Scientist: The target is a GreA/GreB family elongation factor from Pseudomonadota: METVAHEIYVSGLDLARLQQLIVNARRDSDMDADYLDRLEAKLERAERVETRAVPPDIVTMNSKVELRDEEVGSVHAYTLVFPENADPANDRISVLAPLGAALLGARVHERIVWRVPTGEKQMRVEKILYQPEAAGDYHL

The starting antibody Fv is: VH: QVQLQESGPGLVEPSGTLSLTCAVSGGSINRLYNYTWVRQTPGTGLEWIGEIKNLGSTNYNPSLKSRVTISVDKSKNQFSLKLSSVIAADTAAYYCARARTDDGGYRYWGQGTLVTVSS VL: DIQMTQSPSSLSASVGDRVSITCRASQNSYLNINWYQQKPGKAPKLLINALAPFRSGVPSRVSGSGSGTDFTLTISSLQSEDFATYYCQQYKKSPGTFGQGTKVEIK

Where do they meet?

Colleague: Numbering runs sequentially along each chain; antibody residues are marked heavy or light, and the rest are the target's. Heavy Arg100 and light Lys92 form salt bridges with Asp28 and Asp91, while the light chain covers loops around Pro88 and Val116. All structures and binding outcomes here are computed predictions, not measurements.

Scientist: Is the binder improved by heavy Asp102→Pro?

Colleague: It appears not; predicted binding worsens sharply. This CDR-H3 aspartate rests against Ser94, and the mutant has no reliable pose. Proline may distort the loop.

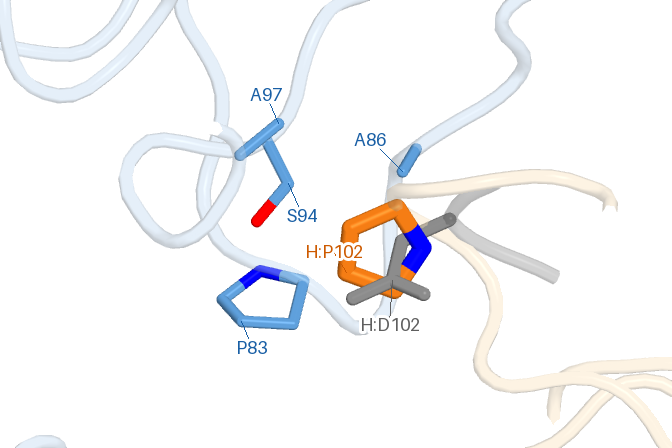
Heavy Asp102→Pro near Pro83 and Ser94, with the old side chain gray, the new orange and target residues blue. In every panel, a dashed line is a polar contact in that particular model; the text counts only contacts that most of the models share.

Scientist: Is heavy Thr101→Val favourable?

Colleague: It is predicted to be neutral. Both similarly sized side chains only graze the Pro83 to Pro88 loop from CDR-H3, though heavy Tyr108 loses its packing against Asp30.

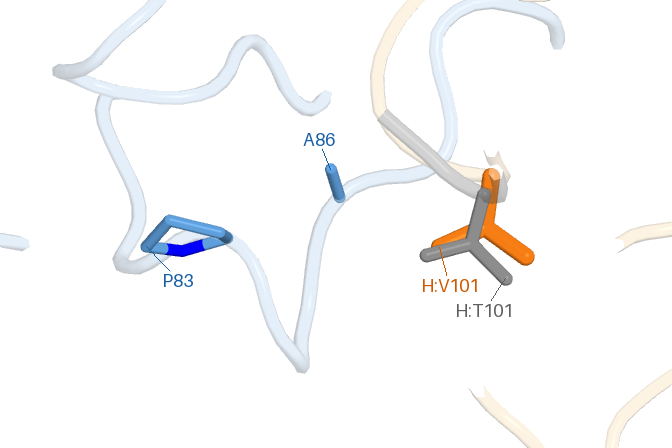
Heavy Thr101→Val beside Pro83 and Ala86.

Scientist: Is light Leu31→Phe likely to harm binding?

Colleague: No, it is likely neutral. This CDR-L1 position keeps Lys121 and adds Trp114 and Met123, but the extra contact brings no predicted gain. The starting design remains the reference.

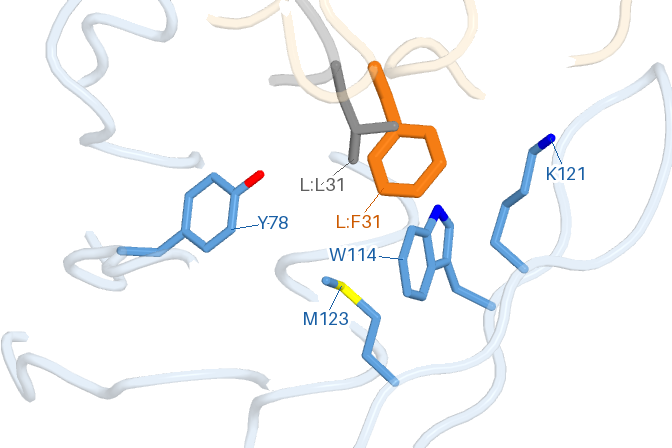
Light Leu31→Phe with Trp114, Lys121 and Met123.

Scientist: Is weaker binding predicted for heavy Asp102→Val?

Colleague: Yes, far weaker binding is predicted, again without a dependable pose. Since valine and proline both fail, aspartate's polarity may matter beside Ser94.

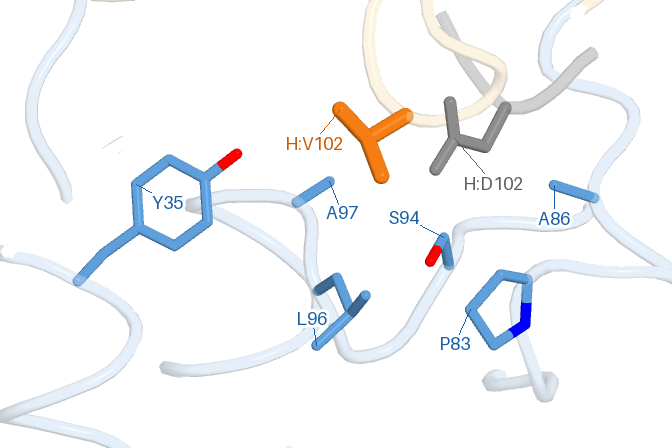
Heavy Asp102→Val near Pro83, Ser94 and Leu96.

Scientist: Is the binder improved by heavy Tyr108→Met + light Phe54→Trp?

Colleague: It appears so in the predictions, making this the reference. Yet heavy Met108, in CDR-H3, loses tyrosine's hydrogen bond to Asp30, and light Trp54, in CDR-L2, gives up packing against Asp32 and Arg115 through Pro117. The pose shifts: heavy Arg100 packs against Asp30, heavy Arg107 bonds to its backbone, and heavy Asp102 meets Pro83. That rearrangement may explain the gain, which neither mutation can claim alone.

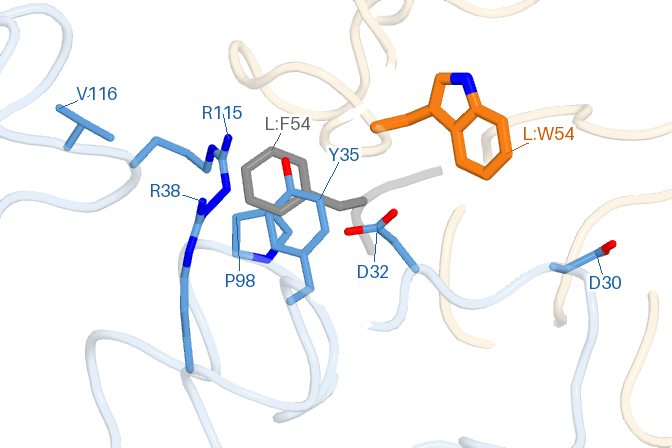
Light Phe54→Trp among Asp30, Asp32, Tyr35 and Val116.

Scientist: Is light Trp54→Leu + light Ser56→Tyr + light Lys92→Ile favourable?

Colleague: No, it is predicted to be strongly unfavourable, and no trustworthy pose emerges. In the reference, light Ser56 in CDR-L2 bonds to Asp32's backbone, while light Lys92 in CDR-L3 engages Pro88 and Asp91. Isoleucine cannot form the salt bridge, but any of these mutations could be responsible.

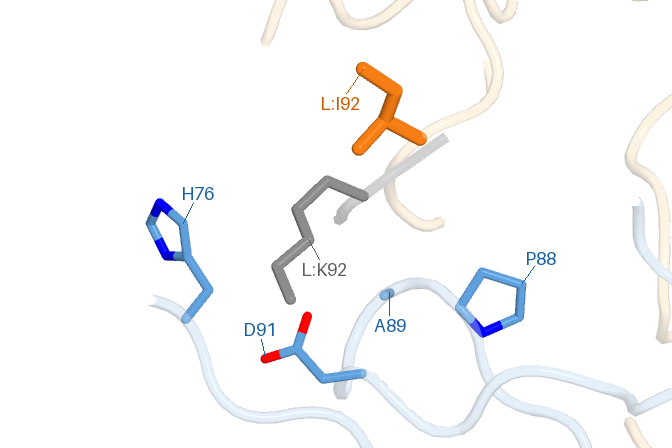
Light Lys92→Ile near Pro88, Ala89 and Asp91.

Scientist: Is light Tyr30→Phe + light Ala52→Leu + light Ser94→Tyr likely to be harmful?

Colleague: No, it is likely beneficial, and becomes the reference. In CDR-L1, light Phe30 trades a hydrogen bond to His76 for added packing against Tyr78, Leu99 and Met123, a largely nonpolar patch. Light Leu52 reaches Pro98 from CDR-L2. In CDR-L3, light Tyr94 bonds to Asp87 and touches Ala89, where serine has no lasting contact. The pose also shifts, letting heavy Thr101 bond to Pro83's backbone, so individual contributions are unclear.

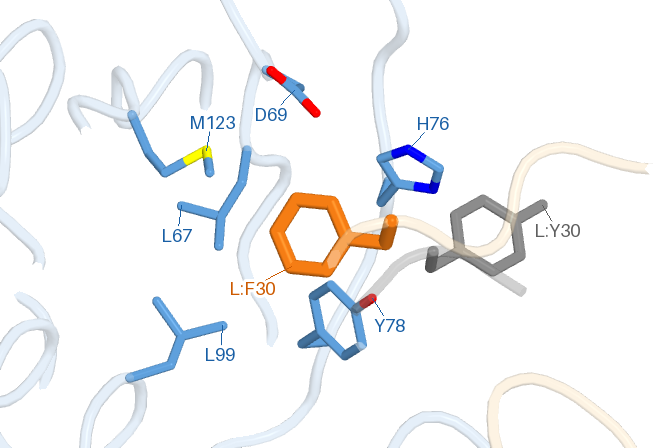
Light Tyr30→Phe with His76, Tyr78, Leu99 and Met123.

Scientist: Would heavy Thr101→Val + heavy Arg107→Lys + light Tyr91→Gly be expected to bind less well?

Colleague: Yes, much weaker binding is expected. Heavy Lys107 still meets Asp30 from CDR-H3, but heavy Val101 loses the Pro83 hydrogen bond, and light Gly91 leaves CDR-L3 without its ring against Pro88. Both losses plausibly contribute.

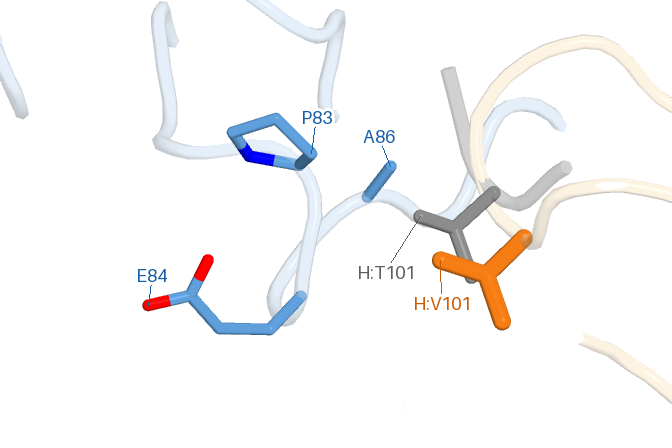
Heavy Thr101→Val near Pro83, Glu84 and Ala86.

Scientist: Is the binder improved by light Phe30→Tyr + light Asn32→His + light Leu52→Gln?

Colleague: It appears not; modelled binding falls steeply. Light His32 gains packing against Pro88, but light Tyr30 retains only His76, and light Gln52 exchanges Pro98 for a bond to Arg115's backbone. The added polarity may suit these nonpolar surfaces poorly.

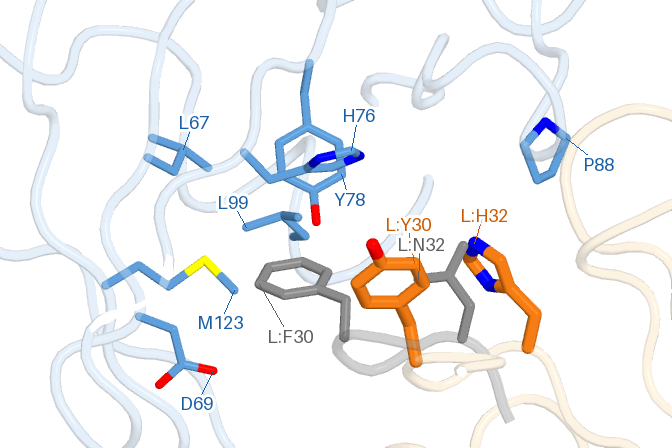
Light Phe30→Tyr + light Asn32→His around His76, Tyr78 and Pro88.

Scientist: Could you say whether light Asn28→Lys is favourable?

Colleague: It is predicted to be very unfavourable. This CDR-L1 asparagine hydrogen-bonds to Ser74, whereas the longer lysine finds no stable partner. The pose moves, and heavy Leu32 and heavy Thr101 lose their Pro83 contacts, suggesting that the small polar residue helps orient the antibody.

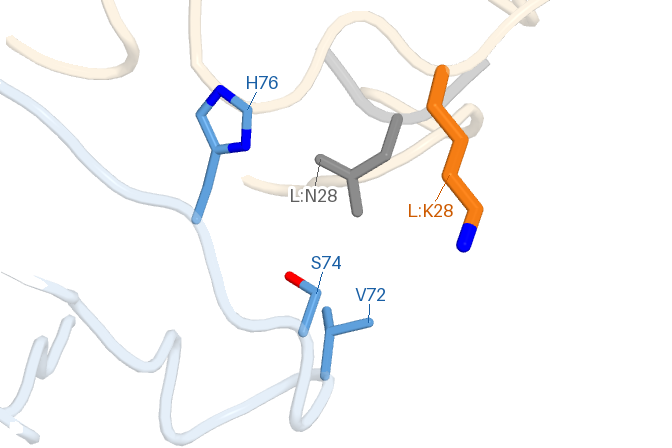
Light Asn28→Lys beside Val72, Ser74 and His76.

Scientist: Is heavy Arg107→Leu + light Phe30→Leu likely to be harmful?

Colleague: Yes, likely very harmful. Heavy Leu107 loses Asp30, light Leu30 keeps only His76, and light Leu52 leaves Pro98. Removing a positive charge near aspartate, removing the ring, or both could account for it.

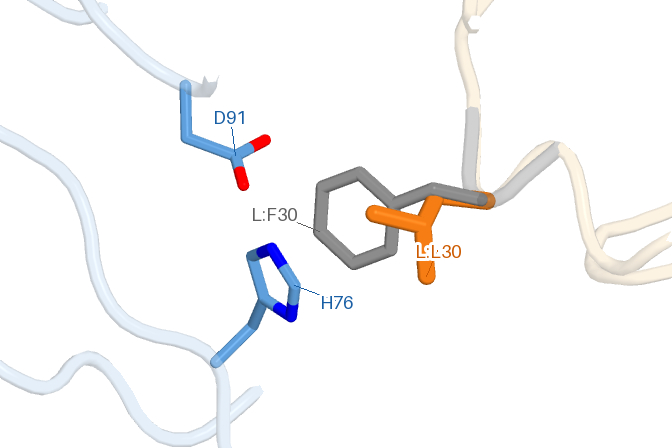
Light Phe30→Leu with His76 and Asp91, the old binder overlaid on the new pose.

Scientist: Is weaker binding predicted for light Leu52→Tyr?

Colleague: No, better binding is predicted, and this mutant becomes the reference. Tyrosine keeps Pro98, adds Tyr35, Val116 and Pro117, and hydrogen-bonds to Arg115's backbone. It seems to combine leucine's packing with glutamine's bonding. Meanwhile, light Phe30 exchanges His76 and Tyr78 for Trp114.

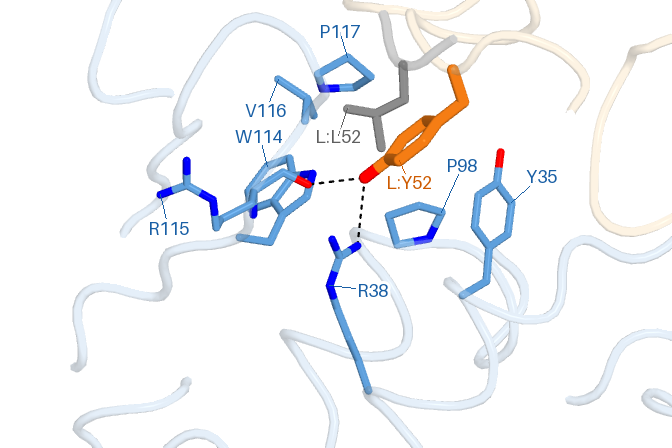
Light Leu52→Tyr among Tyr35, Pro98, Arg115, Val116 and Pro117.

Scientist: Is the binder improved by heavy Arg107→Lys + heavy Met108→Tyr + light Lys92→Asn?

Colleague: It appears not; predicted binding is about the same, so the reference stands. Heavy Lys107 preserves the Asp30 contact. Heavy Tyr108 bonds to Ser29 and lies against Asp30, which methionine only brushes, perhaps offsetting the Asp91 salt bridge that light Asn92 loses.

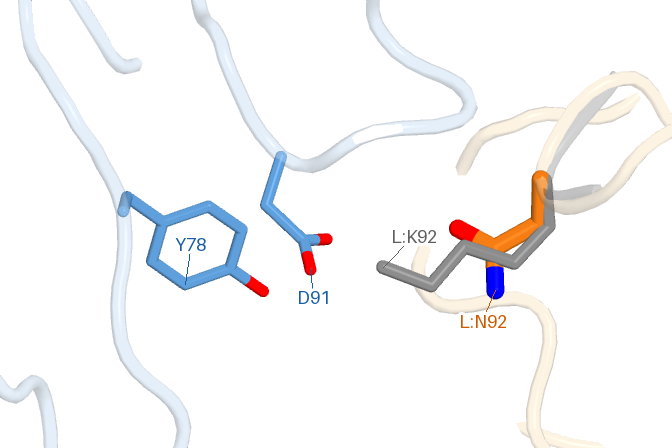
Light Lys92→Asn near Tyr78 and Asp91.

Scientist: Is heavy Thr101→Val favourable on its own in this reference?

Colleague: No, it is predicted to be unfavourable. Valine packs against Pro83 and Ala86 but forfeits the bond to Pro83's backbone. The starting design lacks that bond, which probably explains why the same mutation is neutral there.

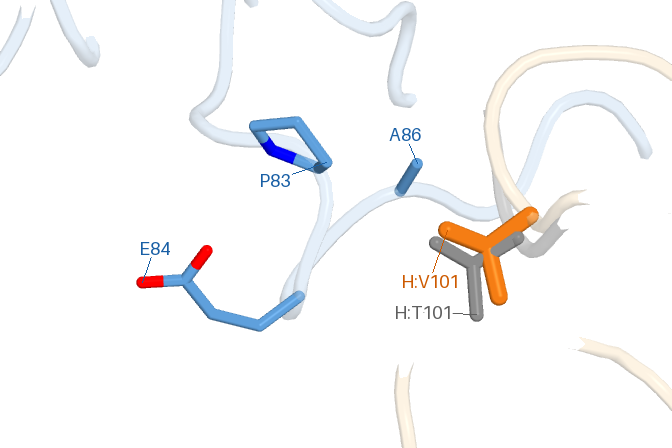
Heavy Thr101→Val with Pro83, Glu84 and Ala86.

Scientist: Which design comes out best overall?

Colleague: The one carrying heavy Tyr108→Met + light Tyr30→Phe + light Ala52→Tyr + light Phe54→Trp + light Ser94→Tyr. It has a confidently modelled interface and is predicted to bind far better than the start: VH: QVQLQESGPGLVEPSGTLSLTCAVSGGSINRLYNYTWVRQTPGTGLEWIGEIKNLGSTNYNPSLKSRVTISVDKSKNQFSLKLSSVIAADTAAYYCARARTDDGGYRMWGQGTLVTVSS VL: DIQMTQSPSSLSASVGDRVSITCRASQNSFLNINWYQQKPGKAPKLLINALYPWRSGVPSRVSGSGSGTDFTLTISSLQSEDFATYYCQQYKKYPGTFGQGTKVEIK

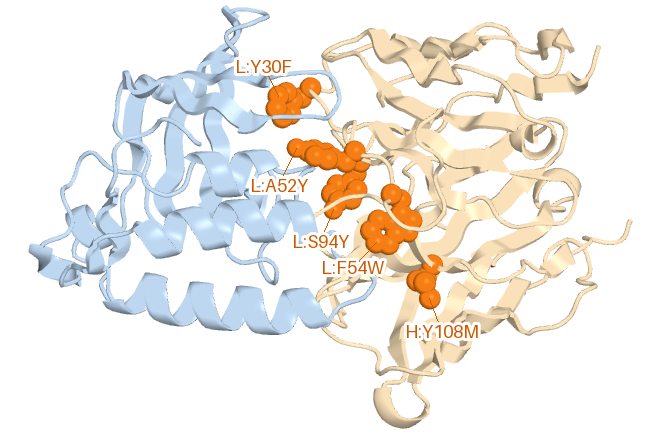
The final complex, with the target pale blue, the binder pale orange and side chains that differ from the start as orange spheres.

Scientist: What does this target want from a binder?

Colleague: The predictions favour aromatic rings on its nonpolar patches. Light Tyr52, between Pro98 and Val116, has the clearest support. Light Phe30 against Leu99 and Met123, light Tyr91 against Pro88 and light Tyr94 beside Asp87 are supported only by combined mutations.

The acidic loops take positive partners in the model: heavy Arg100 for Asp28, heavy Arg98 for Asp30, heavy Lys53 for Asp87 and light Lys92 for Asp91, although that last pairing seems dispensable alongside other changes.

The predictions also favour keeping the small polar residues light Asn28, heavy Thr101 and heavy Asp102. They argue against lysine at light 28, proline or valine at heavy 102, and valine at heavy 101 once threonine bonds to the target's backbone.